Target, a nuclear transport factor 2 family protein from Propionibacteriales (possibly one domain of it): MEAAVNKQAAINGYAAFSAMDPEAAMKDISDSILWVVGGNNLLTGEYVGKQAVGDLWMKIVEKGFKTTPREFIAEGDKVVVLCDTELDGELGQTADVLSYDAEGKLVRFDTFGDEAVLDRVFPI

Starting binder, a nanobody (VHH) of 115 residues: QVQLQESGGGLVQPGGSLRLSCAASGSITDFLNIGWYRQPPGKQREWVATIKITGITEYADSVKGRFAISRDNAKNTVYLQMNDLKPEDTAVYYCNAKNFLSSSWGQGTQVTVSS

The predicted pose of the binder on its target:
């Protein structure tokens, strides 16, 4: 979709996740979503589809995950979100890269900057 | 699939109290939100109270100050303490547990407030 529309979808999604509103958090997510977790931990891998993403989200929420977006930068089909994070009491920062389709649905999510924290919280 | 079982309903006079329990067959920490809904006679099911995985509680305006939701994670049980009950609180009360894509409902427990 247009960059401004994608940006607003990202803003709404982060707000809904922070509010623990499951329907709103999933509203703009594609059925074919690819969610990528890096690092060398129990969560590392690719998560395809809303069910896999929802299961992943429950695991990080159970460890006290919080994300506070500081800035949304939209261009083309992508939105980059700069976030302050907390996971299992550890503070961190991420850059999240969100890719949207022509219908304005999130089709790919990549996070950078969280691998060391994830490796410590979800050790192999 | 989690099973939810409500208990503690019954007949009570106006101004009385009841405590509802919702026992889960699995860990209640597997859910983002657990809440109570009610269906008054001849009306649609309406939200009453929610306890989030974070411990934050929320209430419908009609029950604020009279109802309190709580949980015991070790017993996998959520409670609804209902005080100062009124005839308009008469309903079948349902427990609901939600995650990001699904929800589970209990079978309901009848609460009747009648003089």
């Amino acid at each position: 979709m247009e960059a401004a529309v994608n940006k607003q979808a990202a803003i709404n999604g982060y707000a809904a996740f922070s509010a623990m509103d499951p329907e709103a958090a999933m509203k703009d997510i594609s059925d074919s979503i690819l969610w990528v977790v890096g690092g060398n931990n129990l969560l590392t891998g690719e998560y395809v589809g809303k069910q896999a993403v929802g299961d992943l989200w429950m695991k990080i929420v159970e460890k006290g995950f919080k994300t506070t977006p500081r800035e949304f930068i939209a261009e083309g089909d992508k939105v980059v979100v700069l976030c302050d994070t907390e996971l299992d009491g550890e503070l961190g920062q991420t850059a999240d890269v969100l890719s949207y389709d022509a219908e304005g649905k999130l089709v790919r999510f990549d996070t950078f900057g969280d691998e060391a924290v994830l490796d410590r919280v979800f050790p192999i | 699939q989690v099973q939810l079982q409500e208990s503690g309903g019954g007949l009570v006079q106006p101004g009385g109290s009841l405590r509802l329990s919702c026992a889960a067959s699995g860990s209640i920490t597997d859910f983002l939100n657990i809440g109570w809904y009610r269906q008054p006679p001849g009306k649609q099911r309406e939200w009453v109270a929610t306890i989030k995985i974070t411990g934050i509680t929320e209430y419908a305006d009609s029950v604020k100050g009279r109802f309190a939701i709580s949980r015991d994670n070790a017993k996998n049980t959520v409670y609804l303490q209902m005080n100062d009950l009124k005839p308009e609180d008469t309903a079948v009360y349902y427990c609901n547990a939600k995650n990001f894509l699904s929800s589970s409902w209990g079978q309901g427990t009848q609460v009747t407030v009648s003089s």

Residues were numbered sequentially along each chain, not by an antibody scheme. The site on the target comprised Phe17, Ala19, Pro22, Ala25, Met26, Lys50, Gln51, Gly54, Trp57, Met58, Val61 and Glu62 in helices, with Met20 and Asp21 in a loop. The starting nanobody met it with all three CDR loops. Nothing was assayed: every structure and every effect on binding was a model's prediction. Each variant was made from, and compared with, the baseline, meaning the best design up to that point.

F100V sharply reduced predicted target engagement relative to the baseline. The binder's Phe100, in CDR3, had lain against the target's Phe17, Pro22, Ala25, Met26, Gly54, Trp57 and Met58, a largely nonpolar pocket. With valine there, the nanobody could not be placed reliably on the target. Valine is hydrophobic too, but it is short and probably left empty much of the space that the ring had filled. Phe100 was kept.

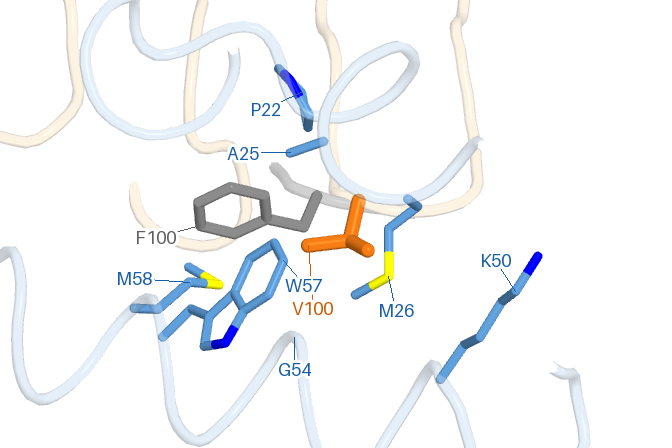
F100V, with the old side chain in gray, the new one in orange and target residues, including Pro22, Trp57 and Met58, in blue. Throughout, dashed lines are the polar contacts of just the one model drawn; some don't hold up in repeat predictions, and the text doesn't count them.

The K52Q variant was set against the baseline, and its predicted binding was about the same. In CDR2, Lys52 had made a hydrogen bond to the backbone of the target's Ala19, whereas Gln52 rested against the target's Met20. Either the bond and the positive charge contributed little, or the new packing made up for them. The substitution was not adopted.

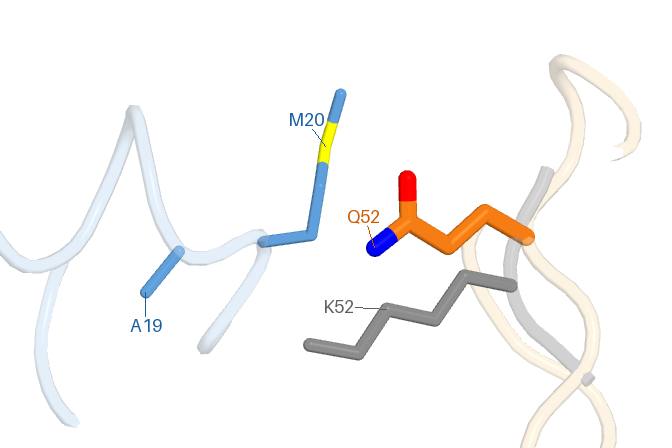
K52Q beside the target's Ala19 and Met20.

T29V left the binder neither more nor less potent in the model. Thr29, in CDR1, had only grazed the target's Met58 and Glu62, and Val29 grazed Glu62 alone. Exchanging a hydroxyl for a methyl group at the rim of the interface probably buried little extra surface. The baseline stood.

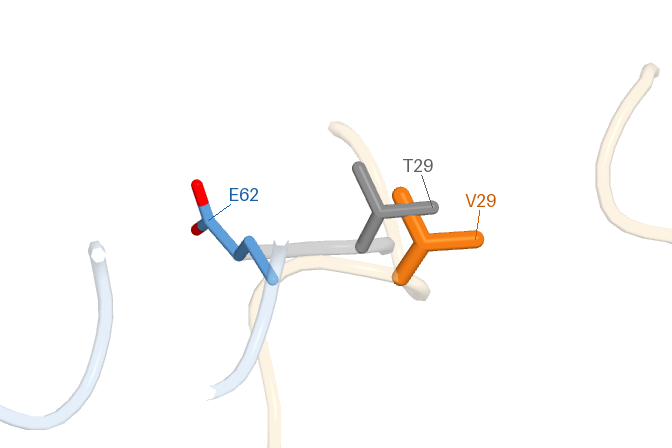
T29V with the target's Glu62.

With T29S, predicted engagement was comparable to the baseline. Serine kept threonine's hydroxyl and dropped its methyl group, and of the faint contacts with the target's Met58 and Glu62, only the latter remained. Elsewhere, the binder's Lys98 came to lie against the target's Pro22, with no evident net benefit. Position 29 seemed indifferent to these small side chains, and threonine stayed.

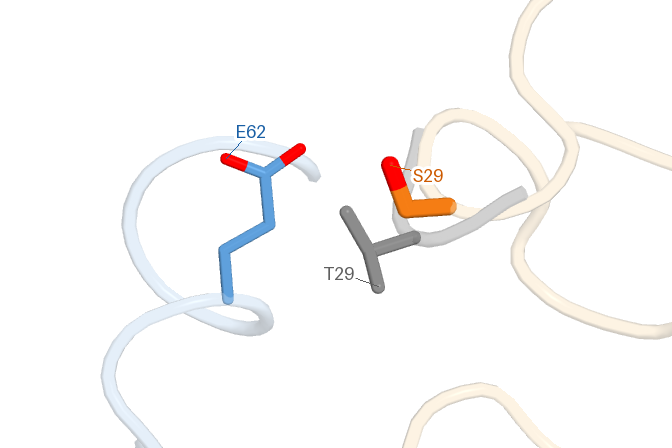
T29S with the target's Glu62.

Set against the baseline, N99V was far inferior in predicted binding. Asn99, in CDR3, had leaned on the target's Met58, while the valine variant yielded no dependable model of the complex. A nonpolar residue might have seemed a good match for methionine, so the contact alone did not explain the result. Asparagine may instead have helped shape the loop that presented the binder's Phe100. It was retained.

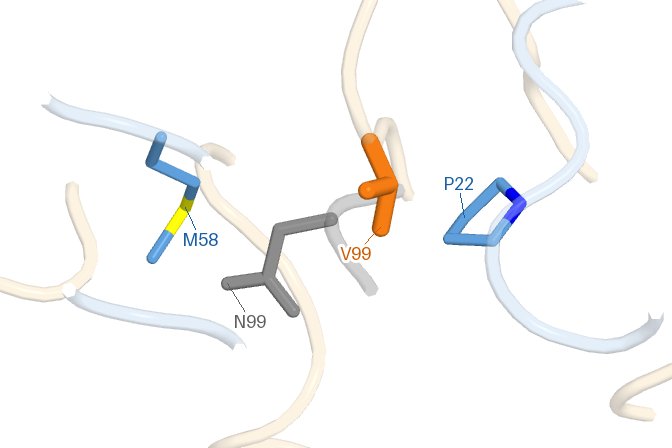
N99V near the target's Pro22 and Met58.

F100E rendered the binder much less potent in the prediction. The packing of Phe100 among the target's Phe17, Pro22, Trp57 and their neighbours gave way to a complex of uncertain geometry. Glutamate removed the ring and offered a charge to a nonpolar pocket, where shedding its water would be costly. Since uncharged valine had also fared badly, loss of the ring may have been enough. The variant was discarded.

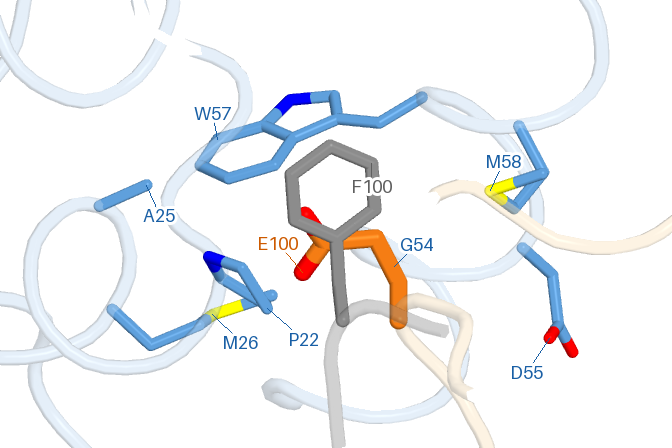
F100E, laid onto the earlier design's pose, with target residues including Pro22, Asp55, Trp57 and Met58.

N99Y lowered predicted engagement far below the baseline. In place of Asn99 lying against the target's Met58, there was again no trustworthy binding arrangement. Both a small branched side chain and a large aromatic one had now done poorly here, which suggested a need for asparagine's particular shape or hydrogen bonding more than a simple size limit. Asn99 stayed.

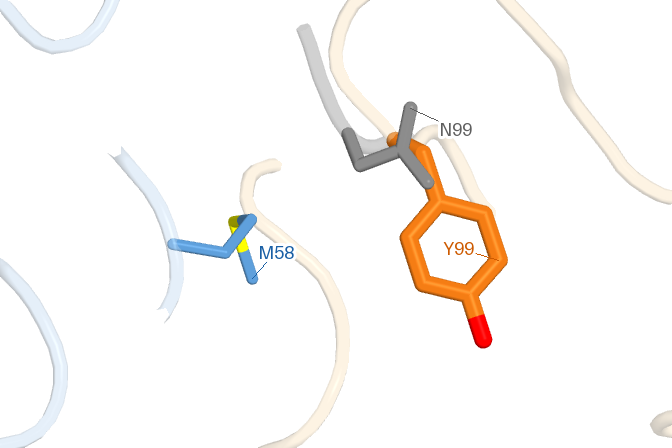
N99Y with the target's Met58.

The L101S variant proved indistinguishable from the baseline in predicted binding. Leu101, in CDR3, had touched the target's Met26, Lys50 and Gln51. Ser101 reached only Gln51, both packing against it and hydrogen bonding to it, and the binder's Phe100 lost touch with Met26. The polar interaction may have offset the lost nonpolar surface, as is plausible at a partly polar edge of the site. Leucine remained in the baseline.

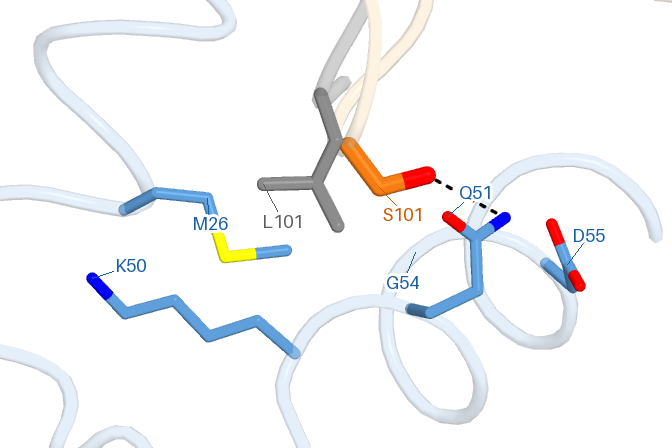
L101S among target residues including Met26, Lys50 and Gln51.

K52V made no clear difference to the binder's predicted potency. The hydrogen bond from Lys52 to the backbone of the target's Ala19 was replaced by Val52 packing on the target's Met20. Meanwhile, the binder's Leu32 parted from Met58 and its Leu101 from Met26. As with glutamine, the bond appeared dispensable when the replacement could rest on Met20. Lysine was left in place.

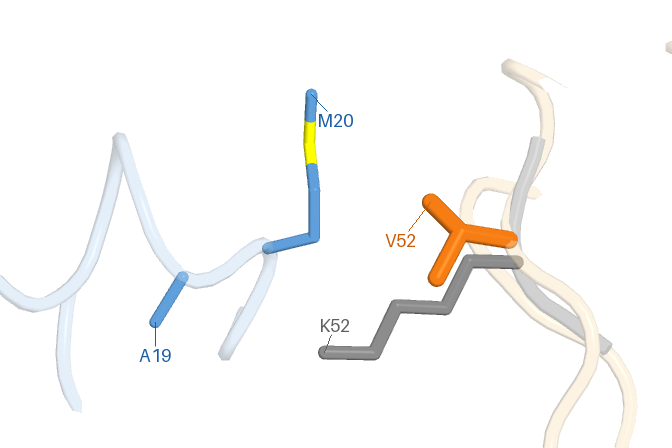
K52V beside the target's Ala19 and Met20.

Predicted engagement with F31Y was on a par with the baseline. Phe31, in CDR1, had just brushed the target's Met58, and Tyr31 did the same. The added hydroxyl found no partner on the target, which probably explained why it mattered so little. The substitution was not carried forward.

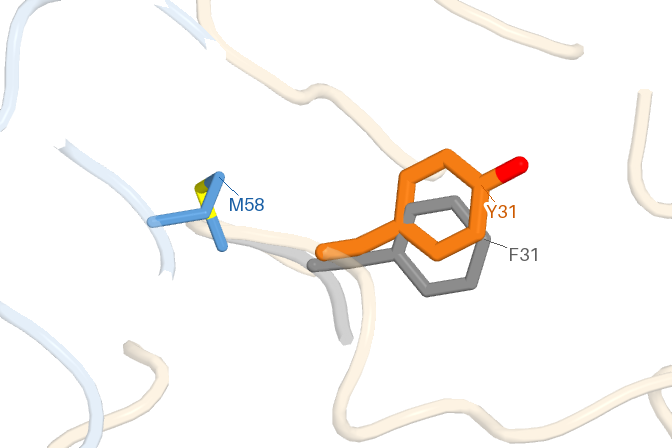
F31Y with the target's Met58.

L101I was compared with the baseline, and its predicted binding was superior. Leu101 had contacted the target's Met26, Lys50 and Gln51, and Ile101 kept Lys50 and Gln51 while trading Met26 for Gly54. Next door, the binder's Phe100 also left Met26 and gained the target's Val61. Isoleucine has the same volume as leucine but branches closer to the backbone, which may have fitted the flat helix surface at Gly54 better and reseated the ring. This variant became the baseline.

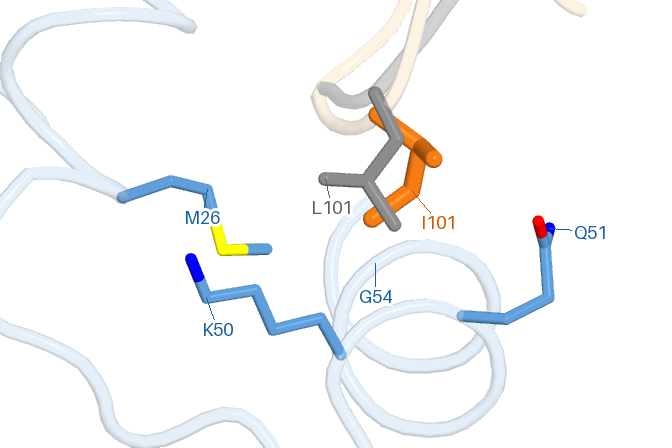
L101I among the target's Met26, Lys50, Gln51 and Gly54.

F100W rendered the binder more potent in the model. Like Phe100 in the baseline, Trp100 lay against the target's Phe17, Pro22, Ala25, Trp57 and Met58, but it contacted Gly54 in place of Val61. The binder's Ile53 also lost Val61, and its Asn99 lost Met58. A gain despite those losses suggested that the larger indole ring filled the pocket more fully, using the room left by glycine's lack of a side chain. Trp100 joined Ile101 in the baseline.

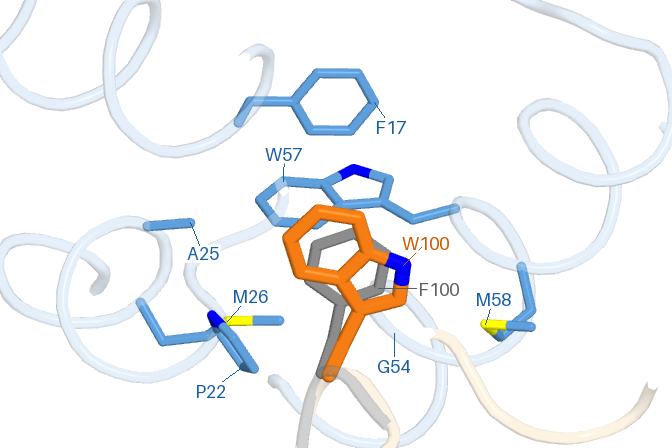
F100W among target residues including Phe17, Pro22, Gly54, Trp57 and Met58.

W100V greatly reduced predicted engagement relative to this new baseline. Trp100 had spanned the target's pocket from Phe17 and Pro22 to Trp57 and Met58, and with Val100 no convincing complex emerged. The result echoed the earlier valine variant, so the binder's Ile101 evidently could not compensate for the missing ring. Tryptophan was kept.

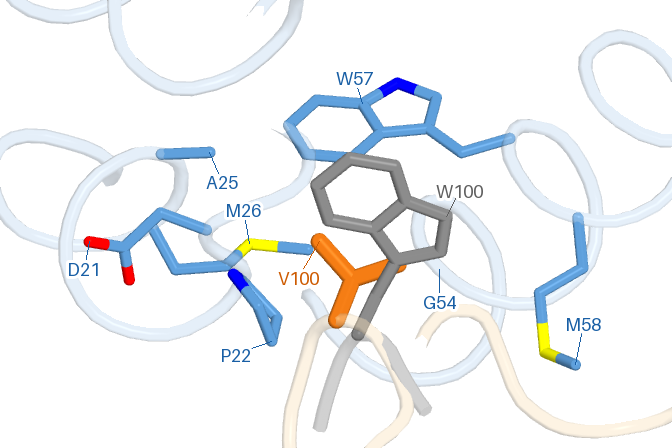
W100V with target residues including Pro22, Ala25, Trp57 and Met58.

Against the baseline, W100L was much weaker in predicted binding. The contacts of Trp100 with the target's pocket were replaced by an unreliable placement of the whole nanobody. Leucine is longer than valine and strongly hydrophobic, so its poor showing suggested that the pocket called for the breadth and flatness of an aromatic ring. The baseline was unchanged.

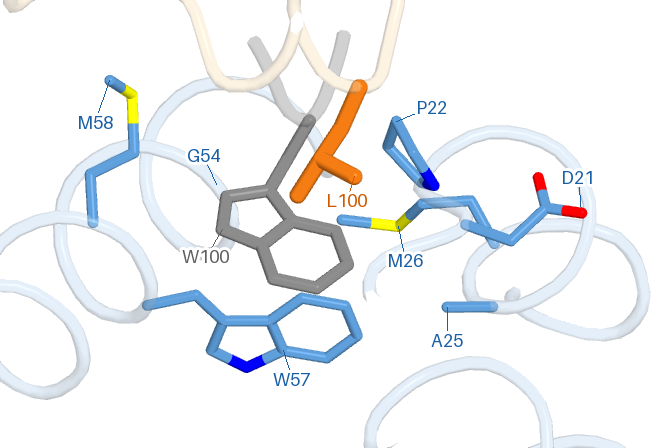
W100L with target residues including Pro22, Gly54, Trp57 and Met58.

W100T left the binder far less potent by prediction. Where tryptophan had nestled among the target's Phe17, Ala25, Trp57 and the surrounding residues, threonine gave no credible docked structure. It is about as small as valine and adds a hydroxyl, so it probably neither filled the pocket nor matched its chemistry. Trp100 remained.

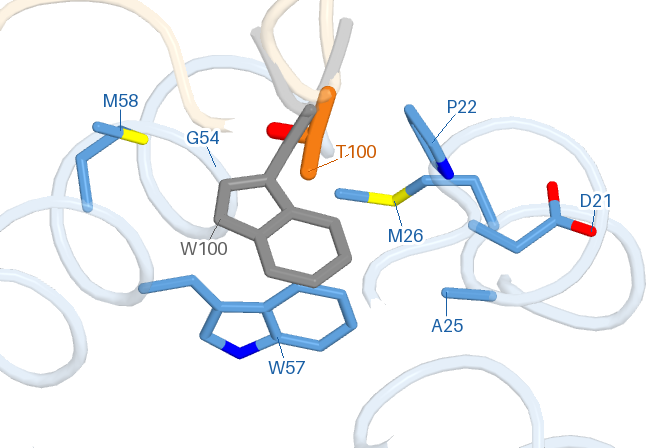
W100T, laid onto the earlier design's pose, with target residues including Pro22, Trp57 and Met58.

With L32M, predicted engagement fell well below the baseline. Leu32, in CDR1, had packed against the target's Met20, Pro22 and Met58, and Met32 touched the very same residues, so the contacts did not account for the large drop. One possibility was that branched leucine fitted the space more snugly than a flexible, linear chain. Leucine was retained.

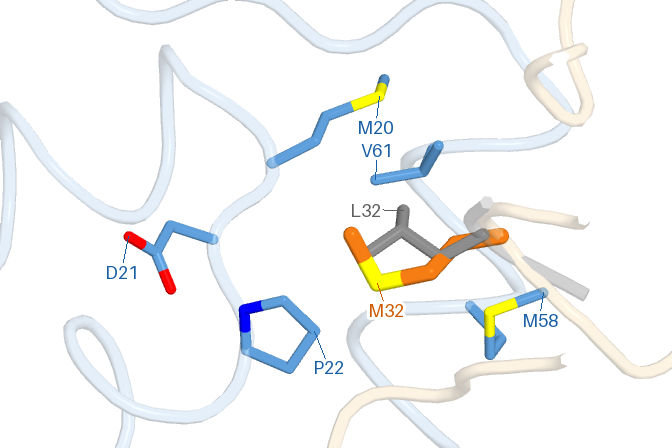
L32M with target residues including Met20, Pro22 and Met58.

The N33L variant was set against the baseline and came out ahead in predicted binding. Asn33, in CDR1, had formed a hydrogen bond to the backbone of the target's Met20. Leu33 gave that up and packed against the target's Pro22, which the binder's Leu32 and Trp100 also contacted. Covering more of the nonpolar proline ring was probably worth more than a hydrogen bond that water could also supply. Leu33 was carried into the baseline.

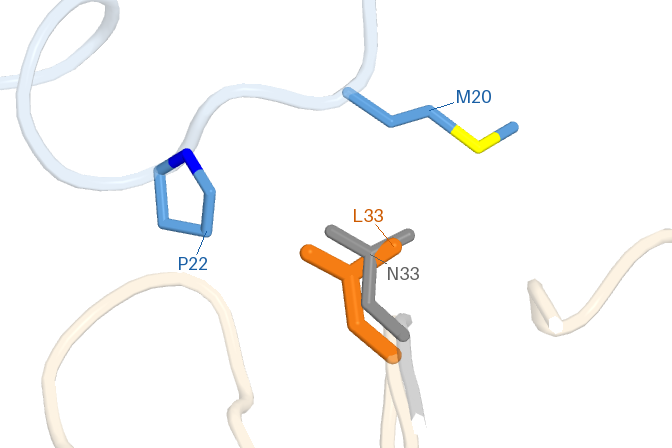
N33L beside the target's Met20 and Pro22.

L32E rendered the binder markedly less potent in the model. Leu32 had sat among the target's Met20, Pro22 and Met58, and with glutamate the position of the nanobody became uncertain. A carboxylate was probably ill suited to those nonpolar neighbours, although the methionine result suggested that losing leucine's shape was costly in itself. Leu32 was kept.

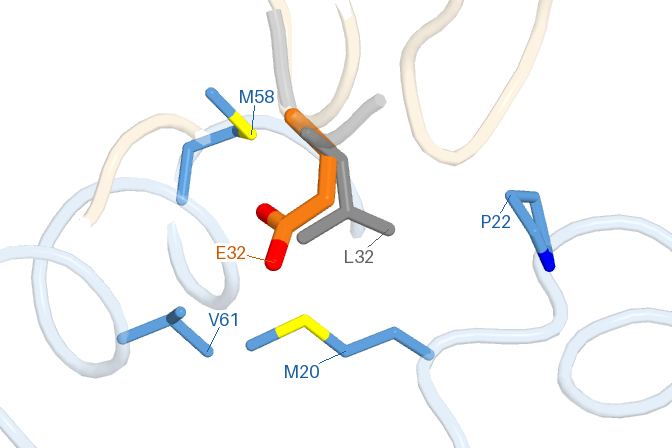
L32E with the target's Met20, Pro22, Met58 and Val61.

The best design overall carried N33L+F100W+L101I. Its predicted binding was far better than that of the starting nanobody, and its interface was modelled with confidence.

Final sequence: QVQLQESGGGLVQPGGSLRLSCAASGSITDFLLIGWYRQPPGKQREWVATIKITGITEYADSVKGRFAISRDNAKNTVYLQMNDLKPEDTAVYYCNAKNWISSSWGQGTQVTVSS

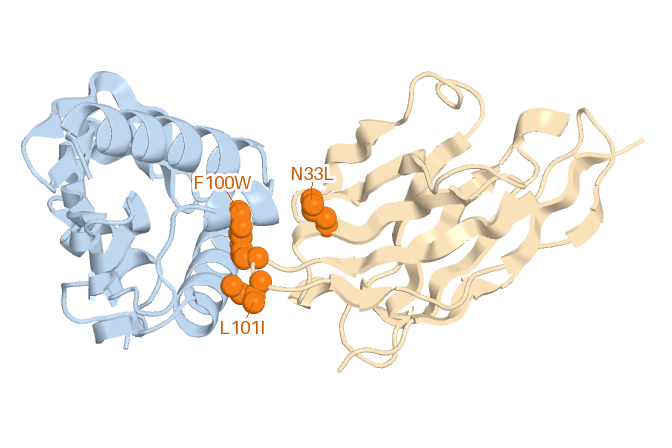
The whole final complex, with the target in pale blue, the binder in pale orange and the side chains changed by N33L+F100W+L101I as orange spheres.

For this target, the predictions favored a nonpolar interface built around a large aromatic side chain at binder position 100. Tryptophan did best, ahead of phenylalanine, lying against the target's Phe17, Pro22, Ala25, Gly54, Trp57 and Met58. They favored isoleucine at 101, which in the final model touched the target's Met26, Lys50 and Gln51, along with leucine at 32 against Met20, Pro22 and Met58, and leucine at 33 against Pro22. Asparagine was preferred at 99, perhaps for the shape of the loop. The binder's Lys52 and Ile53 ended up resting on the target's Met20, and positions 29, 31 and 52 tolerated the substitutions tried without gaining from them. The changes to avoid, as modelled, were a nonaromatic residue at 100, valine or tyrosine at 99, and methionine or glutamate at 32.